# A nanobody interface with Pseudomonas acyl carrier protein

The starting design was a 124-residue nanobody (VHH), modelled against a largely helical face of acyl carrier protein from Pseudomonas.

Target sequence: MDKADISSRIKEIIANKVGVPEGDVSEKSRFIDDLGADSLDLVELMMAVEDEFETVITDDEAESIKTVGQAIDLIFTKAR

Starting nanobody: QVQLVESGGSLVQPGGSLRLSCAASGRTDSILLMGWFRQAPGKEREFVAAITLRWGITNYADSAKGRFTLSRDNTKNTVYLQMNSLKPDDTAVYYCAALTVYGGRPSEGGYDYWGQGTQVTVSS

All structures and binding outcomes described here were computed predictions, and none was measured experimentally. Numbering is sequential along each chain and follows no antibody scheme.

Initially, binder Leu32 and Leu33 in CDR1 and Thr52 in CDR2 gathered around target Val43. Binder Trp55 lay against target Val43, Met46 and Ala62 and hydrogen-bonded to the backbone of target Ile57. Binder Arg54 formed a salt bridge with target Glu50, while framework residues Arg72 and Lys76 paired with target Asp59. Each step mutated the parent sequence, meaning the best binder up to that point, and mutations were carried forward only where stated.

## CDR2 and CDR3 along the helical face

Step 1 changed asparagine 59 to phenylalanine in CDR2. The asparagine had only grazed target Ile32, Ala37, Asp38 and Ser39. The predicted binding call was a large gain, and the mutation was carried forward. In a shifted pose, Phe59 packed against target Leu40 and Val43, and binder Trp55 reached target Met47. Covering these nonpolar side chains with a hydrophobic ring probably explained the improvement.

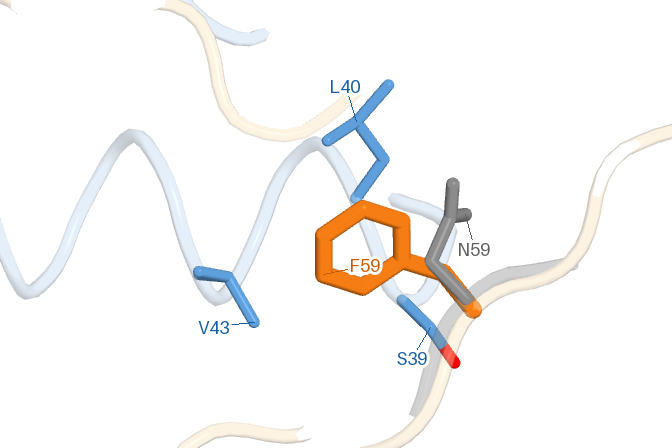
Asparagine 59 (gray) to phenylalanine (orange), with target Ser39, Leu40 and Val43 (blue) and the old binder overlaid on the new pose. Only one of the repeated predictions is pictured each time, with dashes for its possible hydrogen bonds; the discussion ignores those that don't recur across predictions.

Step 2 changed arginine 105 to leucine, at a CDR3 position that brushed target Glu44. Predicted binding came out weaker than for the parent sequence. The leucine found no stable partner, the pose moved, and binder Thr52 left target Val43. In this background, the arginine may have supplied a loose attraction to the acidic surface.

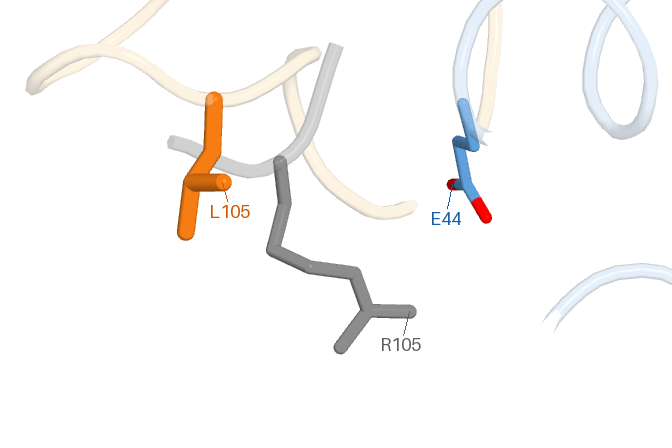
Arginine 105 to leucine, with target Glu44.

Step 3 combined threonine 52 to serine, tyrosine 102 to threonine and arginine 105 to leucine. Thr52 had rested on target Val43 and Arg105 near target Glu44, while Tyr102 had lain across target Met47, Glu50 and Asp51, hydrogen-bonding to Glu50. The computed outcome, relative to the parent sequence, was a loss. The pose shifted, Ser52 scarcely reached the target, and neither new CDR3 residue held a contact. Losing the tyrosine's broad surface may have contributed, although the leucine had already been unfavorable alone.

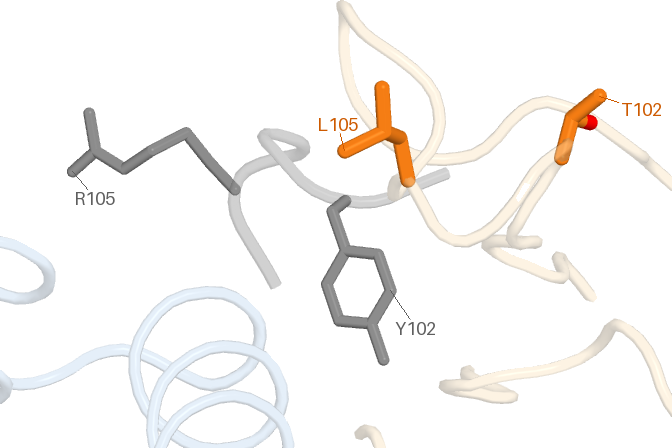
Tyrosine 102 to threonine and arginine 105 to leucine, with no target residue near enough to draw.

## CDR1 and CDR2 around target Met47 and Glu50

Step 4 changed leucine 32 to tyrosine, arginine 54 to alanine and phenylalanine 59 to isoleucine. Leu32 had skimmed target Met47, Arg54 had paired with target Glu50 while lying on target Val56 and Thr58, and Phe59 had covered target Leu40 and Val43. The predicted call was a large loss. The variant could not be placed with confidence. Removal of the salt bridge was one plausible cause among the three changes.

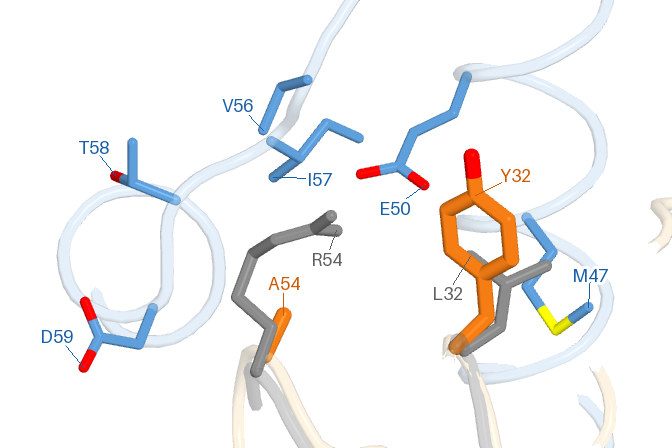
Arginine 54 to alanine and leucine 32 to tyrosine, overlaid on the earlier pose near target Met47, Glu50 and Val56.

Step 5 changed leucine 33 to alanine and tryptophan 55 to glutamate. Both had touched target Met47, and the tryptophan also met target Met46, Glu50, Ala62 and the Ile57 backbone. Modelled binding came out far weaker than for the parent sequence. No reliable pose emerged, perhaps because the pair removed hydrophobic bulk and brought a negative charge to an acidic face.

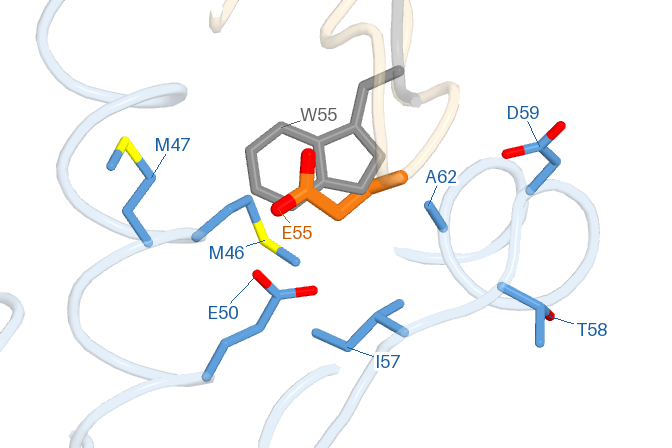
Tryptophan 55 to glutamate, with target Met46, Met47, Glu50, Ile57 and Ala62.

Step 6 combined leucine 32 to arginine, threonine 52 to serine and arginine 105 to leucine. Thr52 had packed against target Val43, whereas Leu32 and Arg105 had only brushed target Met47 and Glu44, respectively. The predicted outcome was a gain, and all three mutations entered the parent sequence. Arg32 lay along target Met47 and formed salt bridges with target Glu50 and Asp51, while Ser52 and Leu105 made marginal contacts. The backbone of binder Gly103 gained a hydrogen bond to target Asp51, and binder Tyr102 lost its bond to target Glu50. Arginine's aliphatic stem and charged tip plausibly suited a methionine flanked by acids, although that mutation was never isolated.

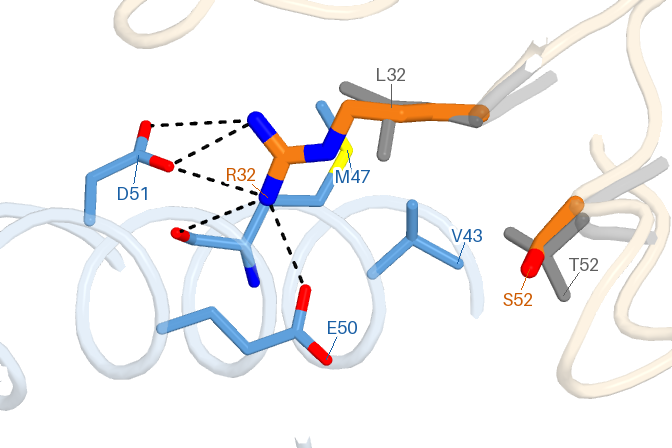
Leucine 32 to arginine and threonine 52 to serine, with target Val43, Met47, Glu50 and Asp51.

## CDR3 and the tip of CDR2

Step 7 changed tyrosine 102 to tryptophan and glycine 103 to arginine. Both had engaged target Asp51, the tyrosine by packing and the glycine through its backbone. The computed binding call was essentially no change, and the parent sequence was retained. Trp102 spread over target Lys17, Glu44, Met47 and Ala48, but Arg103 held no lasting contact. The added packing may have been offset by the lost hydrogen bond.

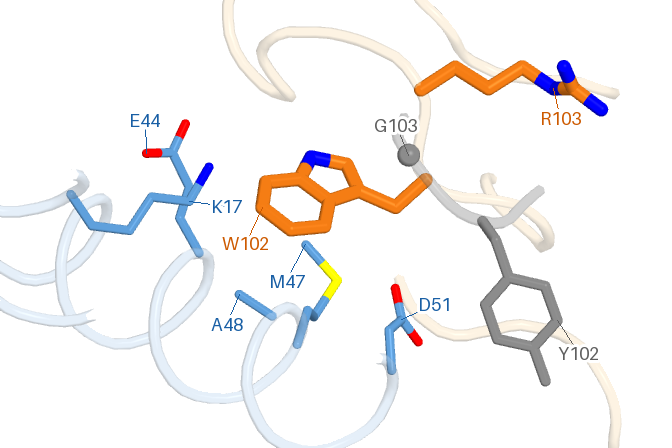
Tyrosine 102 to tryptophan and glycine 103 to arginine, with target Lys17, Glu44, Met47, Ala48 and Asp51.

Step 8 changed arginine 54 to isoleucine and leucine 99 to tyrosine. Arg54 had bridged to target Glu50 and leaned on target Val56, while Leu99 hardly reached target Met47. Predicted binding came out far weaker than for the parent sequence. The pose was uncertain, and either the missing charge or crowding at the base of CDR3 could have been responsible.

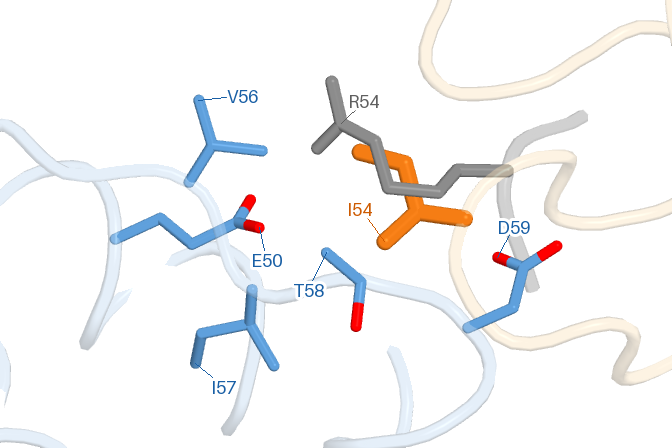
Arginine 54 to isoleucine, with target Glu50 and Val56 through Asp59.

Step 9 changed tryptophan 55 to glycine and tyrosine 102 to serine. Trp55 had contacted target Val43, Met46, Met47, Glu50, Asp59, Ala62 and the Ile57 backbone, and Tyr102 had rested on target Asp51. Against the parent sequence, the modelled outcome was a large loss. No dependable pose remained, consistent with the removal of two aromatic packing surfaces.

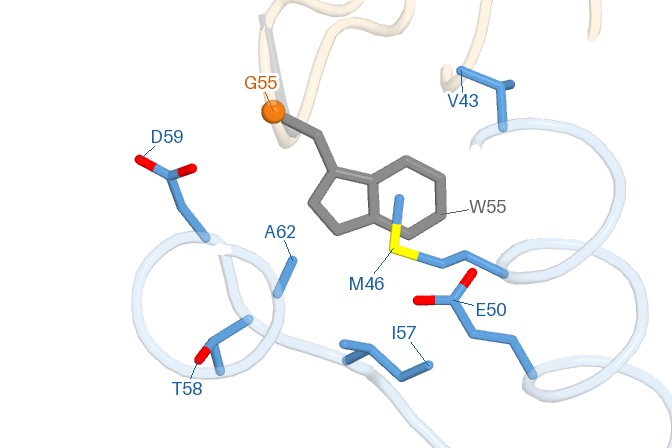
Tryptophan 55 to glycine, overlaid on the earlier pose near target Val43, Met46, Ile57 and Ala62.

Step 10 paired tryptophan 55 to glycine with serine 107 to arginine. The tryptophan had the same partners as before, and Ser107 had touched target Leu40. The predicted call was a large loss, with no well-defined complex. The shared result with step 9 suggested the missing indole as a cause, though a bulky charge beside target Leu40 could also have hurt.

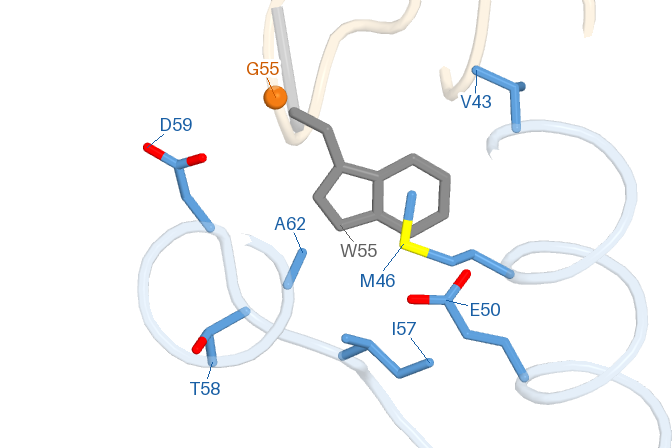
Tryptophan 55 to glycine, superimposed on the earlier pose beside target Val43, Met46, Glu50 and Asp59.

## The flanks at target Leu40 and Asp51

Step 11 changed arginine 32 to leucine and phenylalanine 59 to asparagine, restoring both starting residues. Arg32 had engaged target Met47, Glu50 and Asp51, and Phe59 had covered target Ser39, Leu40 and Val43. Computed binding came out far weaker than for the parent sequence. Leu32 had no consistent partner, Asn59 met target Asp38, and binder Leu33 moved from target Met47 to Leu40. Giving up salt bridges on one flank and hydrophobic cover on the other probably loosened the interface.

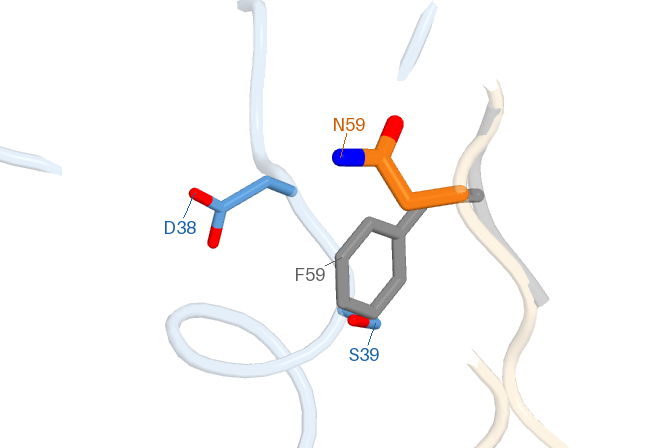
Phenylalanine 59 to asparagine, with target Asp38 and Ser39.

Step 12 changed threonine 58 to arginine and phenylalanine 59 to isoleucine. The threonine had grazed target Ser39, and the phenylalanine had covered target Ser39, Leu40 and Val43. The predicted outcome was a wash, leaving the parent sequence in place. Arg58 stayed peripheral and Ile59 kept the same partners, suggesting that position 59 needed hydrophobic bulk more than an aromatic ring.

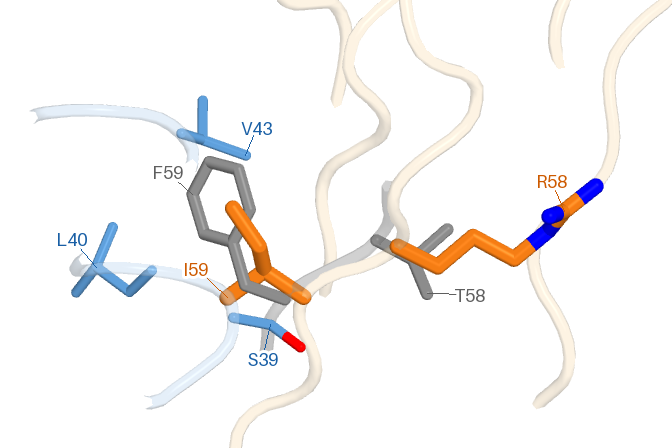
Phenylalanine 59 to isoleucine and threonine 58 to arginine, with target Ser39, Leu40 and Val43.

## The loops over target Val43 and Met47

Step 13 changed serine 52 to valine and arginine 54 to asparagine. Ser52 had lightly touched target Val43, and Arg54 had engaged target Glu50 and Val56. The modelled binding call was a large loss, without a trustworthy pose. Short, neutral asparagine could not reproduce the salt bridge, a possible cause shared with the alanine and isoleucine variants.

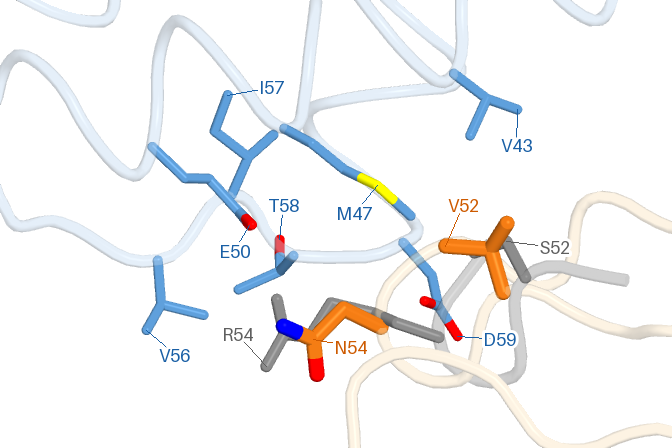
Arginine 54 to asparagine and serine 52 to valine, with target Val43, Met47, Glu50 and Val56.

Step 14 changed serine 52 to isoleucine, glycine 103 to tyrosine and glycine 104 to phenylalanine. Ser52 and Gly104 had skimmed target Val43 and Met47, respectively, and the Gly103 backbone had bonded to target Asp51. Predicted binding came out far weaker than for the parent sequence. The complex was poorly defined, possibly because three larger side chains crowded the loops or CDR3 lost a shape that its glycines allowed.

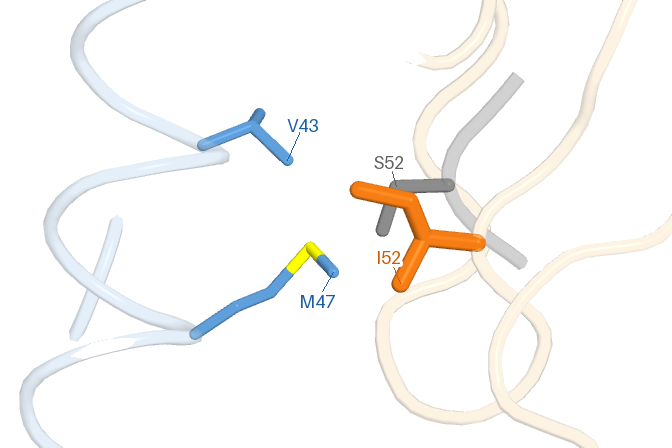
Serine 52 to isoleucine, with target Val43 and Met47.

Step 15 changed only leucine 99 to glycine, at a position in slight contact with target Met47. The computed outcome, compared with the parent sequence, was a large loss, and no reliable pose was found. Direct contacts did not explain this result. The leucine may have supported CDR3 from within, a role that neither glycine nor the earlier tyrosine would necessarily fill.

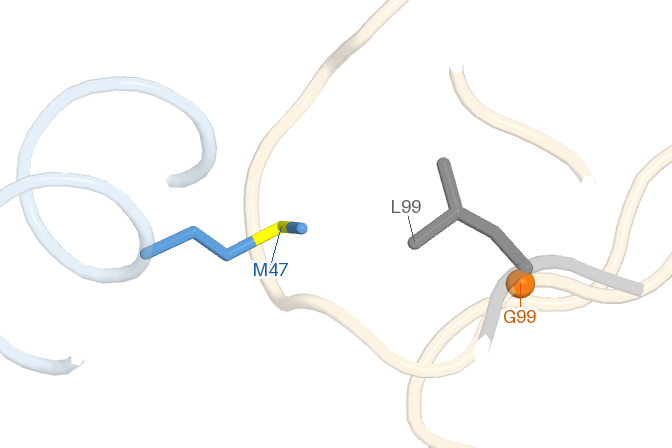
Leucine 99 to glycine, overlaid on the earlier pose near target Met47.

Step 16 changed arginine 32 to asparagine and leucine 105 to glycine. Arg32 had engaged target Met47, Glu50 and Asp51, whereas Leu105 had only brushed target Lys17. The predicted call was a large loss. The binder's placement was uncertain, which could reflect the missing salt bridges, a more flexible CDR3 or both.

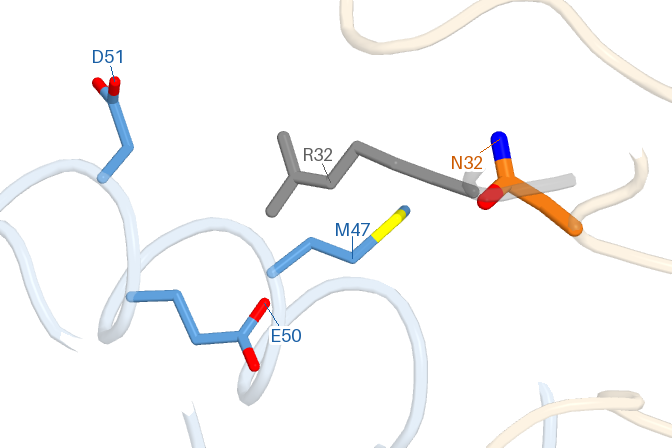
Arginine 32 to asparagine, with target Met47, Glu50 and Asp51.

Step 17 changed arginine 32 to lysine and tryptophan 55 to aspartate. The arginine had bridged target Glu50 and Asp51, and the tryptophan had lain between target Met46, Met47 and the Ile57 loop. Modelled binding came out far weaker than for the parent sequence, with no convincing pose. Because lysine kept the positive charge, a small acid in the tryptophan's site seemed the likelier cause, but the two were not separated.

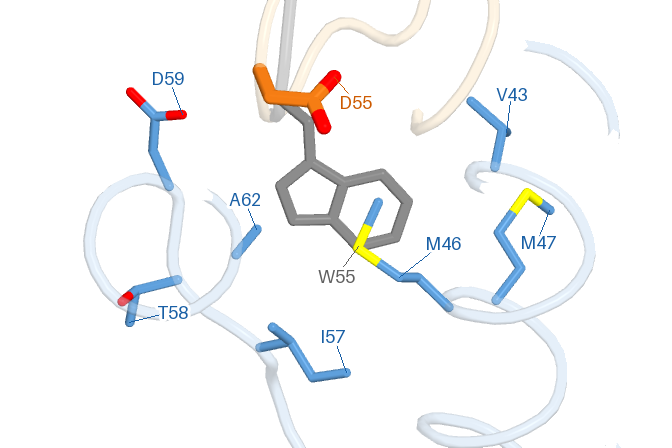
Tryptophan 55 to aspartate, overlaid on the earlier pose near target Met46, Met47, Ile57 and Asp59.

## CDR3 beside target Leu40 and Glu44

Step 18 changed tyrosine 102 to threonine and proline 106 to threonine. Tyr102 had rested on target Asp51, and Pro106 on target Leu40 and Glu44. The predicted outcome was a gain, and both mutations were carried forward. Thr102 hydrogen-bonded to target Asp51 as binder Gly103 lost its bond there. Thr106 stayed on target Leu40, and binder Leu105 now packed against target Leu40, Val43 and Glu44. The pair may have let CDR3 settle onto the helix. Thr102 had made no stable contact in step 3, so its role appeared to depend on the surrounding sequence.

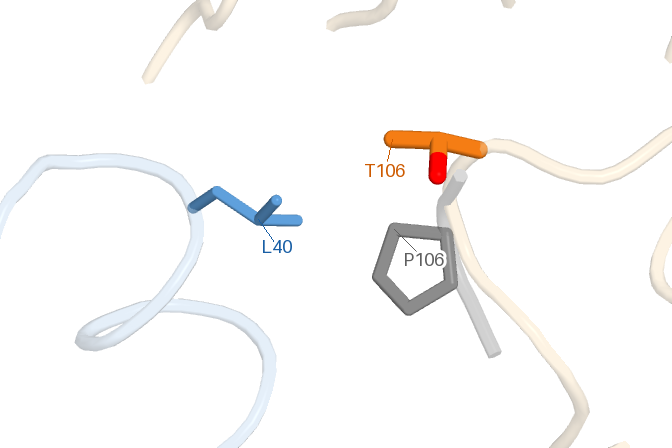
Proline 106 to threonine, with target Leu40.

Step 19 changed tryptophan 55 to glycine and threonine 106 to aspartate. Trp55 had retained its broad packing and its bond to the target Ile57 backbone, while Thr106 had touched target Leu40. The computed binding call was a large loss. In the shifted pose, Gly55 made only glancing contacts and Asp106 held none. Binder Arg32 and Arg54 both lost their salt bridges to target Glu50, although Arg54 gained one to target Asp51. The vacated tryptophan site and an added acid facing an acidic target probably both worked against the variant.

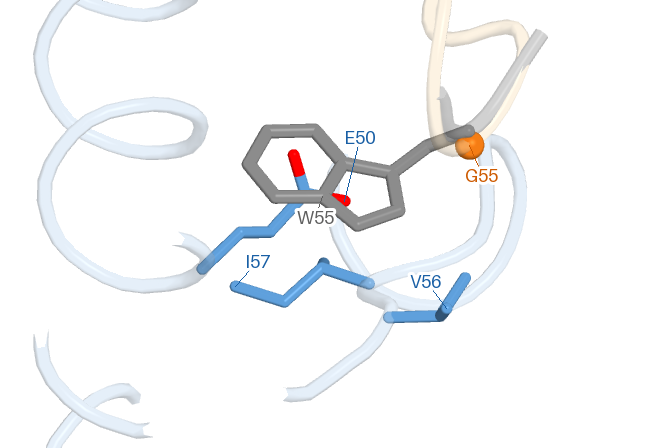
Tryptophan 55 to glycine, with target Glu50, Val56 and Ile57 and the old binder overlaid on the new pose.

## The whole interface

The best design came from step 18. It had a confidently modelled interface and far better predicted binding than the start, from which it differed by Arg32, Ser52, Phe59, Thr102, Leu105 and Thr106.

Final nanobody: QVQLVESGGSLVQPGGSLRLSCAASGRTDSIRLMGWFRQAPGKEREFVAAISLRWGITFYADSAKGRFTLSRDNTKNTVYLQMNSLKPDDTAVYYCAALTVTGGLTSEGGYDYWGQGTQVTVSS

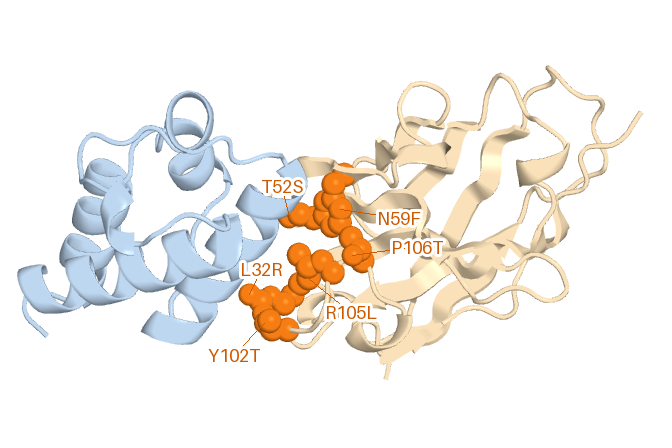
The final complex, with the target pale blue, the binder pale orange and side chains that differ from the start as orange spheres.

The predictions favored hydrophobic cover over target Leu40, Val43, Met46 and Met47, together with positive charge beside target Glu50 and Asp51. On the binder, this meant tryptophan at 55 for broad packing and a backbone hydrogen bond, a sizeable nonpolar residue such as phenylalanine or isoleucine at 59, and arginines at 32 and 54. Leu33 and a small residue at 52 completed the central packing. In CDR3, the favored combination was a hydrogen-bonding threonine at 102, leucine at 105 and threonine at 106, although Leu105 had been unfavorable when introduced alone.

The predictions disfavored variants with glycine or an acid at binder position 55, neutral replacements for either arginine, asparagine at 59, or bulky residues at 52, 103 and 104 together. Most of this evidence came from combined mutations, so individual contributions remained inferences. The predictions also favored keeping binder Leu99, which hardly touched the target but could not be reduced to glycine without a large computed loss.